A binder for this site on the YCII-related domain-containing protein has to cover a mostly helical surface where small alanines sit beside a tyrosine and a leucine, with charged and polar side chains close by. The chemical problem is to pack closely against the nonpolar part while leaving the polar groups either a partner or access to water.

Target sequence: MFILSLTYKKSNDEADRHMESHLAWVKQGYDGGMFLASGRKVPRTGGMILAKGERSAIEAYVAADPFALHGVADYEIIEVAITTALPQLEDLKG

Starting binder: SDRANALKALDIAAKEPDAEKGLKRIARASKRLMGESKPGSDDYKLAKEIYELAEKKLKELKQ

Co-folded model of the target and the binder:
């Protein structure tokens, strides 16, 4: 289980210029079964994605994010072994 | 699959206007993970395959 924490390096206006390509990349992450949930940080200093997969696949996919490619954001990739979850979320445990 | 998702990352990077930059980022990340992973592990093997595929695509860009 991975927490993908991205932090903006540029203005929100610059992030918005790459938002369409970023959201297409996000959609493909969901379609591929890698991404489970995502959202904006509060306040909007960046975003967060919950992801599942092997670390080398996660690292490769994150490296291809248009936000990373254009220097809009930096990622912190945090691997978490989930030990406790609600019954309906047992598939997150590892 | 993890491999299928990694192949999609390579495809995305290769289709960008500056494909070299994205493919180099993928190769660099994969090579770092090879050094951090136990030799012969599934993580090492996948990282090595991604690295080799990224390098192959970079070579193809120079043709």
């Amino acid at each position: 289980m991975f927490i993908l924490s991205l932090t903006y390096k540029k203005s929100n206006d610059e992030a918005d210029r790459h938002m369409e390509s970023h959201l297409a990349w996000v959609k493909q992450g969901y379609d591929g079964g890698m991404f489970l949930a995502s959202g904006r940080k509060v306040p909007r200093t960046g975003g967060m994605i919950l992801a599942k997969g092997e670390r080398s696949a996660i690292e490769a996919y994150v490296a291809a994010d248009p936000f990373a490619l254009h220097g809009v954001a930096d990622y912190e990739i945090i691997e978490v072994a989930i030990t406790t979850a609600l019954p309906q979320l047992e598939d997150l445990k590892g | 699959s993890d491999r299928a998702n990694a192949l999609k990352a390579l495809d995305i990077a290769a289709k960008e206007p500056d494909a070299e930059k994205g493919l180099k980022r993928i190769a660099r990340a994969s090579k770092r993970l090879m050094g951090e992973s136990k030799p012969g592990s599934d993580d090492y093997k996948l990282a090595k395959e991604i690295y080799e595929l990224a390098e192959k695509k970079l070579k193809e860009l120079k043709q």

Nothing here was measured: both the structures and the outcomes are computed predictions.

In the starting model, the binder's first helix laid Asp2, Asn5, Lys8, Ala9 and Ile12 along the target. Its second helix ran from Lys21 and Arg25, at target Leu69, to Arg32 and Leu33, at target Glu59. Its third helix put Leu46 and Ile50 against target Ser56. Each trial was made on the running best, initially this design, and compared with it.

## Trial 1: K8R+G22A

With K8R+G22A, the predicted complex seemed far more tightly bound. On helix 1, Lys8 had packed against target Gln28; arginine kept that contact and also reached target Tyr61. On helix 2, Gly22 had only grazed target Leu69, whereas alanine's methyl group rested against it. Arginine's flat guanidinium suits aromatic neighbors, and alanine favors a helix more than glycine does, so either change could have helped. Both were carried forward.

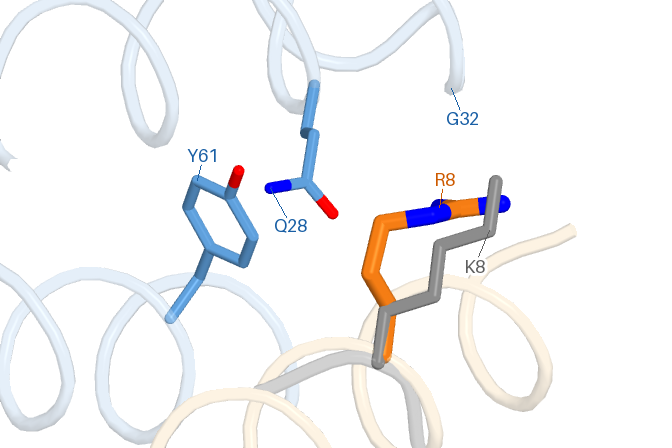
K8R, with the old side chain in gray, the new one in orange, and target Gln28, Gly32 and Tyr61 in blue. Here and below, any dashes link polar atoms that lie close in one sampled model; the text follows the consensus of the predictions, so the two can differ.

## Trial 2: R25Y

Swapping in R25Y gave a far weaker predicted binder. Arg25, on helix 2, had hydrogen-bonded to the backbone of target Ala63 while lying against target Ala68 and Leu69. The tyrosine variant could not be placed reliably on the target, so its contacts were unknown. A rigid ring probably could not reproduce arginine's combination of flexible reach and hydrogen bonding. Arg25 stayed.

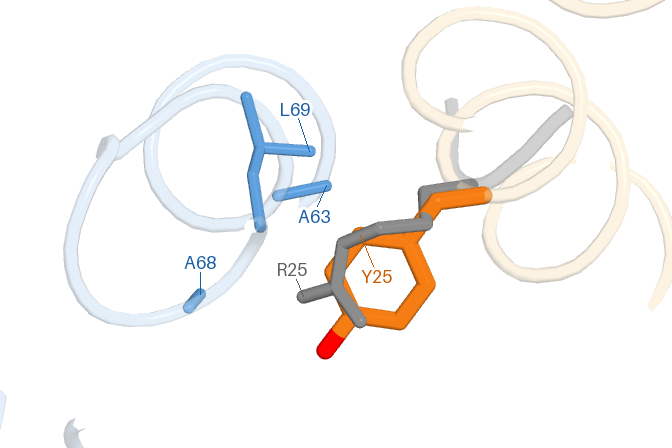
R25Y beside target Ala63, Ala68 and Leu69.

## Trial 3: D42V

After D42V, the modelled interface was plausibly as stable as before. Asp42, on helix 3, had made no lasting contact with the target, and valine now touched target Glu54. A small hydrocarbon against a charged side chain presumably offered little, and the change was not kept.

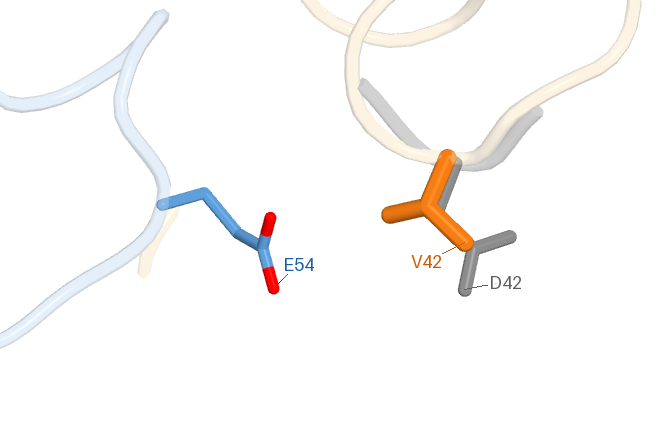
D42V with target Glu54.

## Trial 4: D43R

D43R rendered the binder more potent at binding the target in the prediction. Asp43, on helix 3, had held a negative charge close to target Glu54. Arginine instead formed salt bridges with target Glu54 and Glu79 and leaned on target Arg55, while its backbone kept the hydrogen bond to target Ser56.

Elsewhere, binder Ala6 replaced Asp2 against target Ala57, and Asp2's charge no longer crowded Glu54. Turning repulsion into attraction at this acidic patch was the likely benefit. D43R joined the running best.

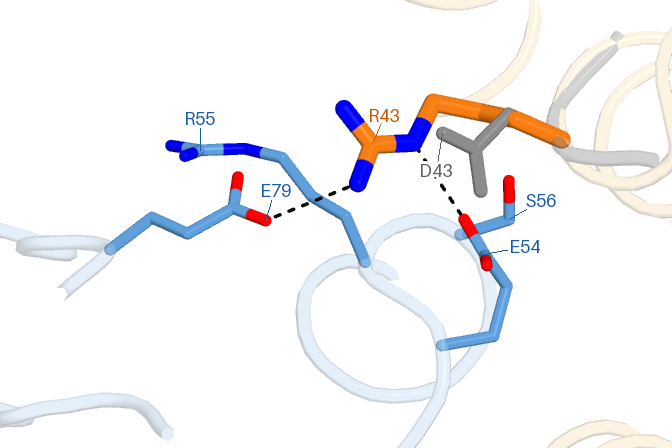
D43R among target Glu54, Arg55, Ser56 and Glu79.

## Trial 5: L33Y

With L33Y, the computed complex seemed much more loosely bound. Leu33, on helix 2, had fitted against target Arg55, Ser56 and Glu59, and tyrosine missed Glu59. Binder Asn5, Lys21 and Arg43 also lost packing against target Gly32, Leu69 and Arg55, respectively. Such scattered losses suggested that the larger ring had shifted the whole binder. Leucine was retained.

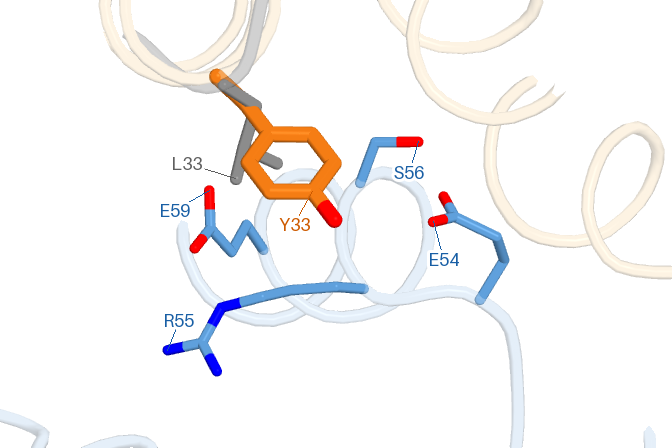
L33Y with target Glu54, Arg55, Ser56 and Glu59.

## Trial 6: I12L

With I12L swapped in, the design ended up a weaker predicted binder. In the running best, Ile12 on helix 1 touched target Gln28, Tyr61 and Ala64. Leucine lost Ala64, and binder Arg8 came away from Gln28. Since these side chains are isomers, shape was the likely issue: isoleucine branches nearer the backbone, which may have filled the space beside the small alanine. Ile12 stayed.

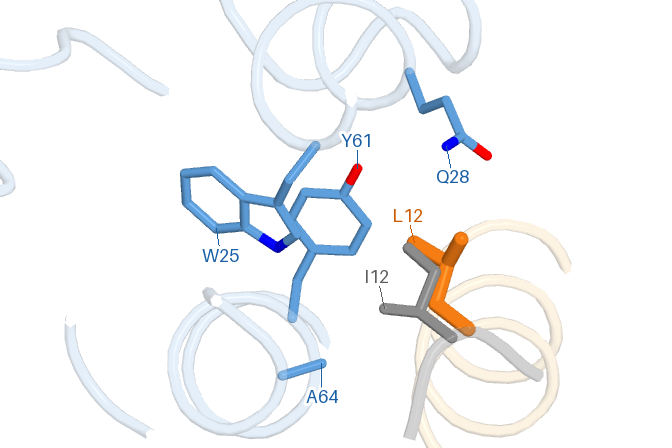
I12L near target Trp25, Gln28, Tyr61 and Ala64.

## Trial 7: R8Y

The interface after R8Y was predicted to be far less stable. Tyrosine on helix 1 met the same target residues as arginine, Gln28 and Tyr61, although binder Ile12 lost Gln28 and binder Lys21 lost its packing against target Leu69. Those differences did not readily explain so large a drop. Arginine's charge or flexibility may have mattered, and it was kept.

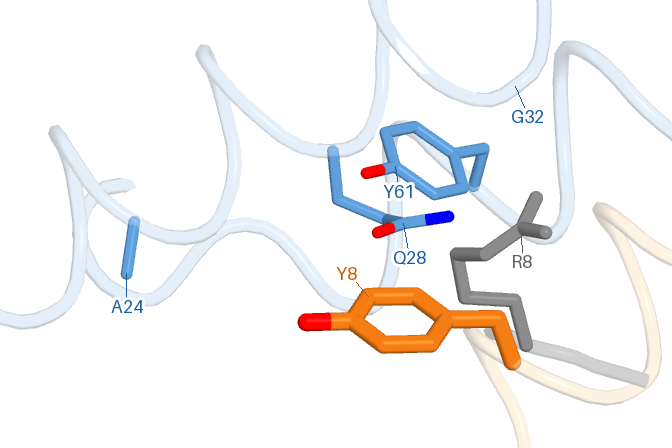
R8Y with target Ala24, Gln28, Gly32 and Tyr61.

## Trial 8: E16Y+I26F

E16Y+I26F sharply reduced the binder's predicted potency. Glu16, in the loop after helix 1, had touched target Leu69, and Ile26, on helix 2, had rested on target Ala60. No dependable arrangement of the complex emerged for the variant. Phenylalanine may have been too bulky so near the target helix, but the loop change could also have been responsible. Neither was kept.

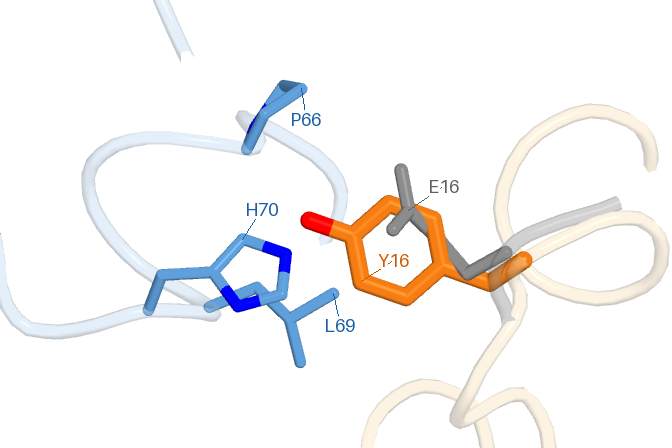
E16Y, with the variant laid onto the earlier design's pose, near target Pro66, Leu69 and His70.

## Trial 9: R32N

With R32N, the modelled complex seemed just as tightly bound. Arg32, on helix 2, had formed a salt bridge with target Glu59, whereas the shorter asparagine found no consistent partner. A salt bridge can gain little more than it costs to strip water from the charges, which may be why this one was dispensable. The running best kept Arg32.

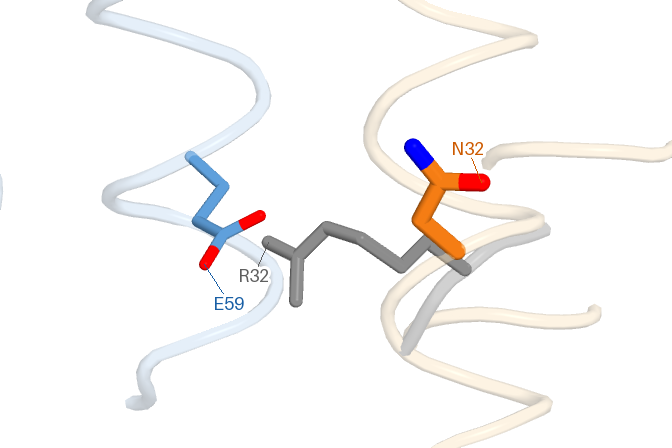
R32N with target Glu59.

## Trial 10: A29I

Swapping in A29I left predicted binding much like that of the running best. Ala29, on helix 2, had only brushed target Glu59, and isoleucine packed against it. Binder Leu46 gained target Ala57, but Lys21 lost packing with target Leu69. Binder Arg25 traded its hydrogen bond to target Ala63 for simple packing and left target Ala68. Gains and losses may have cancelled, and alanine stayed.

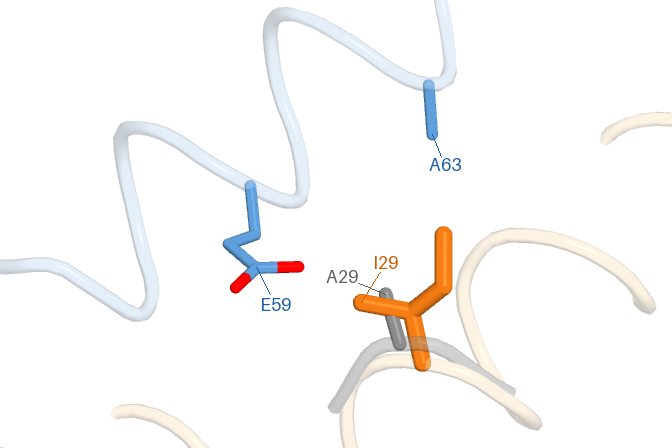
A29I beside target Glu59 and Ala63.

## Trial 11: A6F+I26K

After A6F+I26K, the computed interface looked much less stable. Binder Ala6 on helix 1 and Ile26 on helix 2 had faced target Ala57 and Ala60, respectively. The variant's position on the target was too uncertain to read contacts from. A large ring in a close fit, or a charge against a nonpolar surface, could each have done harm. Both changes were dropped.

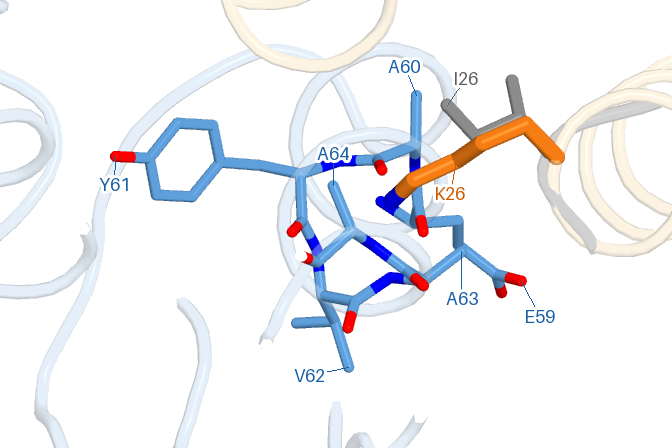
I26K, with the variant superimposed on the earlier design's pose, alongside target Glu59 through Ala64.

## Trial 12: E16D+R43E

E16D+R43E made the binder less potent in the prediction. The shorter Asp16 in the loop still touched target Leu69. On helix 3, Glu43 kept the backbone hydrogen bond to target Ser56 but lost the salt bridges to target Glu54 and Glu79 and the packing with target Arg55. Binder Asp2's charge again sat near Glu54. The charge reversal was the likelier cause, though it was not tested alone, and neither change was kept.

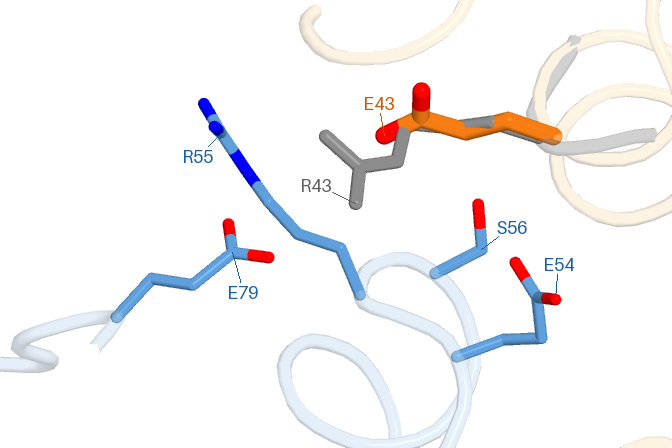
R43E among target Glu54, Arg55, Ser56 and Glu79.

## Trial 13: D2Y+R25L

With D2Y+R25L, the predicted complex seemed far looser. Asp2, early in helix 1, had lain against target Gly53 and Glu54 and hydrogen-bonded to the latter's backbone. On helix 2, leucine's side chain could not replace Arg25's hydrogen bond to target Ala63. As with R25Y, no trustworthy placement emerged, which cast suspicion on the loss of arginine without clearing D2Y. The pair was discarded.

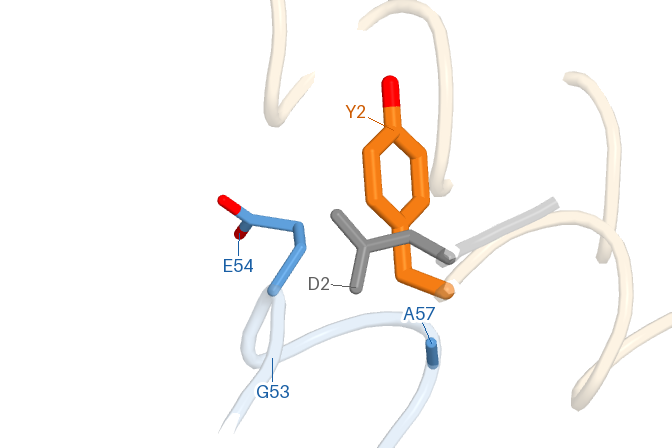
D2Y, with the variant overlaid on the earlier design's pose, near target Gly53, Glu54 and Ala57.

## Trial 14: A29Q

Swapping in A29Q produced a weaker binder in the model. Like alanine, glutamine on helix 2 hardly engaged the target, only skimming its Glu59 and Ala63. Binder Arg25 gained a hydrogen bond to the backbone of target Ala68, but Lys21 lost both its hydrogen bond and its packing with target Leu69, and Ile12 lost target Gln28. Unlike isoleucine, glutamine apparently offered no local packing to offset losses elsewhere. Ala29 remained.

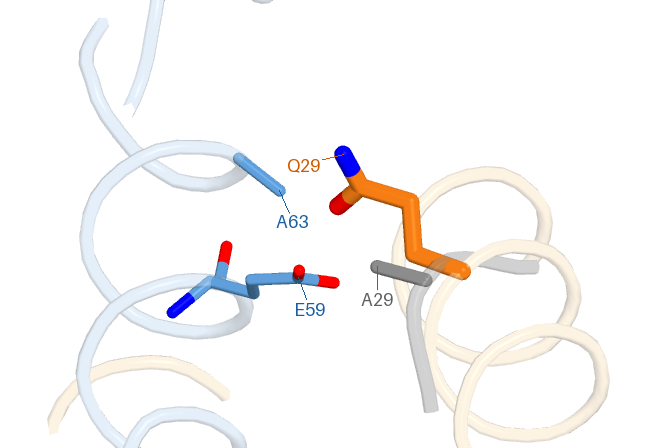
A29Q beside target Glu59 and Ala63.

## Trial 15: S30M

The modelled interface after S30M was plausibly more stable. Ser30, on helix 2, had made no persistent target contact, while methionine reached target Ser56, Glu59 and Ala60. Binder Ile26, Leu46 and Ile50 gave up contacts with target Ala60, Glu54 and Ser56, respectively. The long, flexible, nonpolar side chain probably filled space that serine had left open, outweighing those losses. S30M was carried forward.

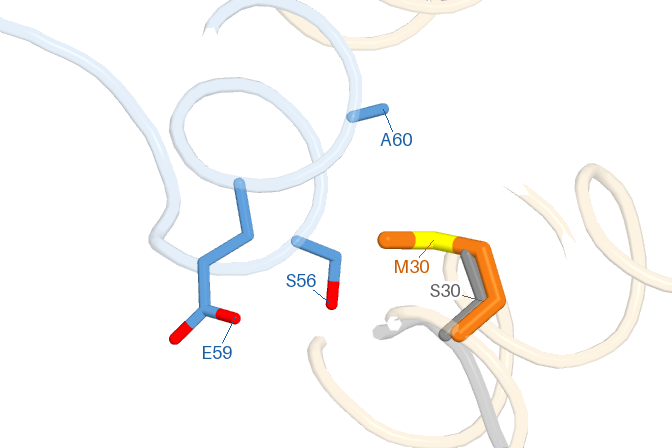
S30M with target Ser56, Glu59 and Ala60.

## Trial 16: A47N

A47N rendered the binder far less potent, as computed. Ala47, on helix 3, had scarcely reached target Ser56, and asparagine hydrogen-bonded to it. However, binder Arg43 lost its own backbone bond to Ser56 and its packing with target Arg55, and Ala6 left target Ala57. New contacts from binder Ile12 to target Trp25 and from Arg25 to target Ala63 did not compensate. Asparagine may have displaced a better arrangement around the serine, and alanine stayed.

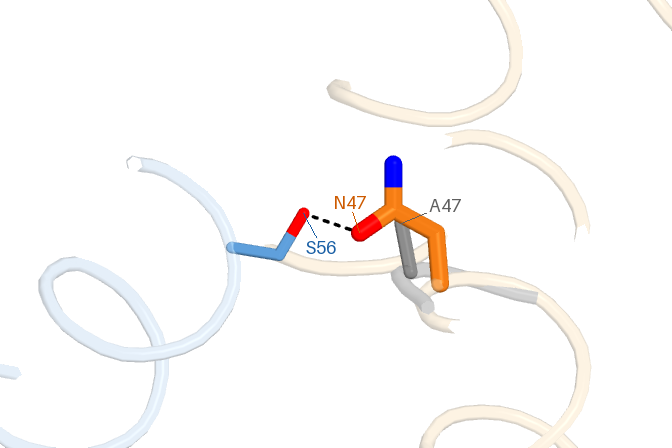
A47N next to target Ser56.

## Trial 17: D2Y

With D2Y alone, the predicted complex seemed more loosely bound. Tyrosine still covered target Gly53 and Glu54 but lacked aspartate's hydrogen bond to the Glu54 backbone and its contact with target Ala57. Binder Asn5 also let go of target Gly32, although Ile50 gained target Ser56 and Ala60. The start of helix 1 appeared to depend on its polar anchors, and Asp2 was retained.

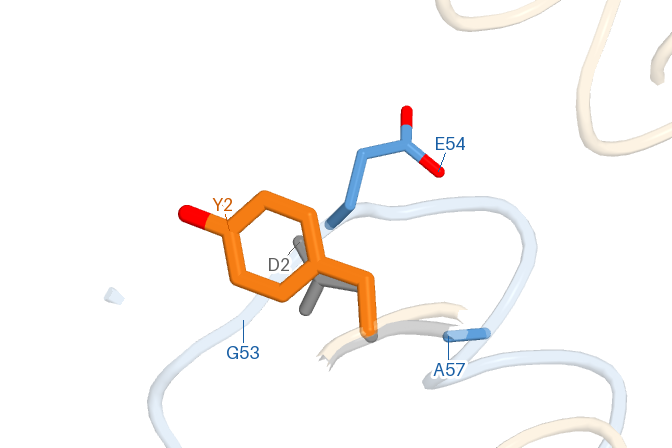
D2Y with target Gly53, Glu54 and Ala57.

## Trial 18: A22Y+R43N

With A22Y+R43N swapped in, the design ended up a weaker predicted binder. Tyr22, on helix 2, kept alanine's contact with target Leu69 and added a hydrogen bond to its backbone. Asn43, on helix 3, hydrogen-bonded to target Arg55 and Ser56 but gave up the salt bridges to target Glu54 and Glu79, and binder Asp2 and Asp42 now sat near Glu54's charge. Binder Ala6, Arg8 and Ile12 lost some packing too. Losing the positive charge plausibly hurt, though tyrosine's bulk could have contributed. Neither change was kept.

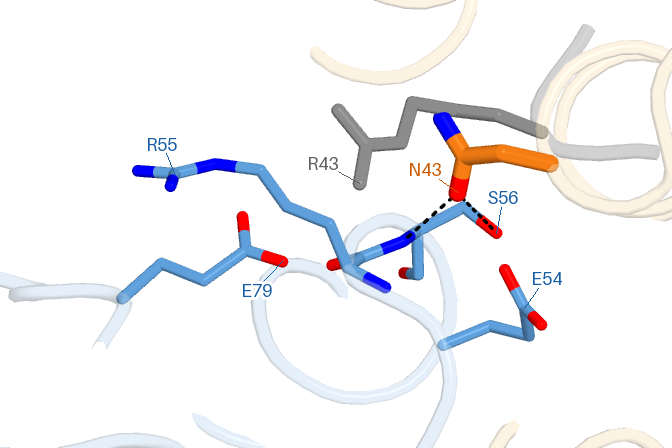
R43N among target Glu54, Arg55, Ser56 and Glu79.

## What the predictions favored

The best design overall carried K8R+G22A+S30M+D43R. Its interface was modelled with confidence, and it was predicted to bind far better than the starting design.

Final binder: SDRANALRALDIAAKEPDAEKALKRIARAMKRLMGESKPGSDRYKLAKEIYELAEKKLKELKQ

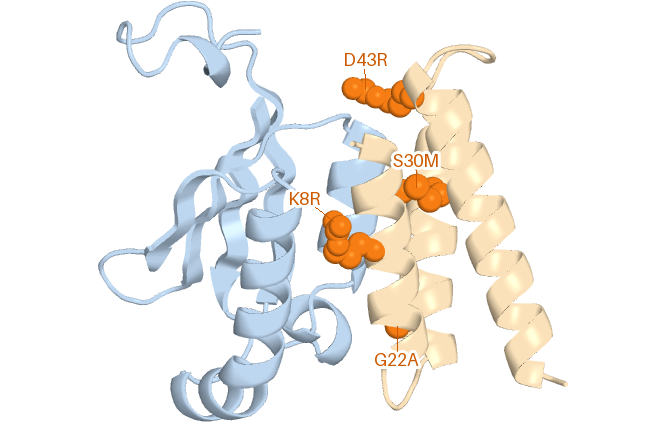
The whole final complex, with the target in pale blue, the binder in pale orange and the side chains that differ from the start as orange spheres.

The clearest preferences in the predictions were for arginine at binder position 43, facing target Glu54 and Glu79, and methionine at position 30, lying across target Ser56, Glu59 and Ala60. Around target Gln28, Tyr61 and Ala64, they favored binder Arg8 over tyrosine and Ile12 over leucine. At target Leu69, they favored binder Arg25, which also bonded to the target backbone, and Ala22, whose benefit was seen only together with Arg8. Binder Asp2, Asn5 and Lys21 supplied further hydrogen bonds to the target backbone, and Leu33 supplied aliphatic packing beside target Ser56.

The predictions argued against an acid at binder position 43, glutamine at 29, asparagine in place of the small Ala47, and tyrosine at 2, 8, 25 or 33. Positions 32 and 42 tolerated the changes tried. Overall, they favored closely fitting aliphatic side chains over the target's helical face, a positive charge at its acidic patch, and leaving room for the existing backbone hydrogen bonds.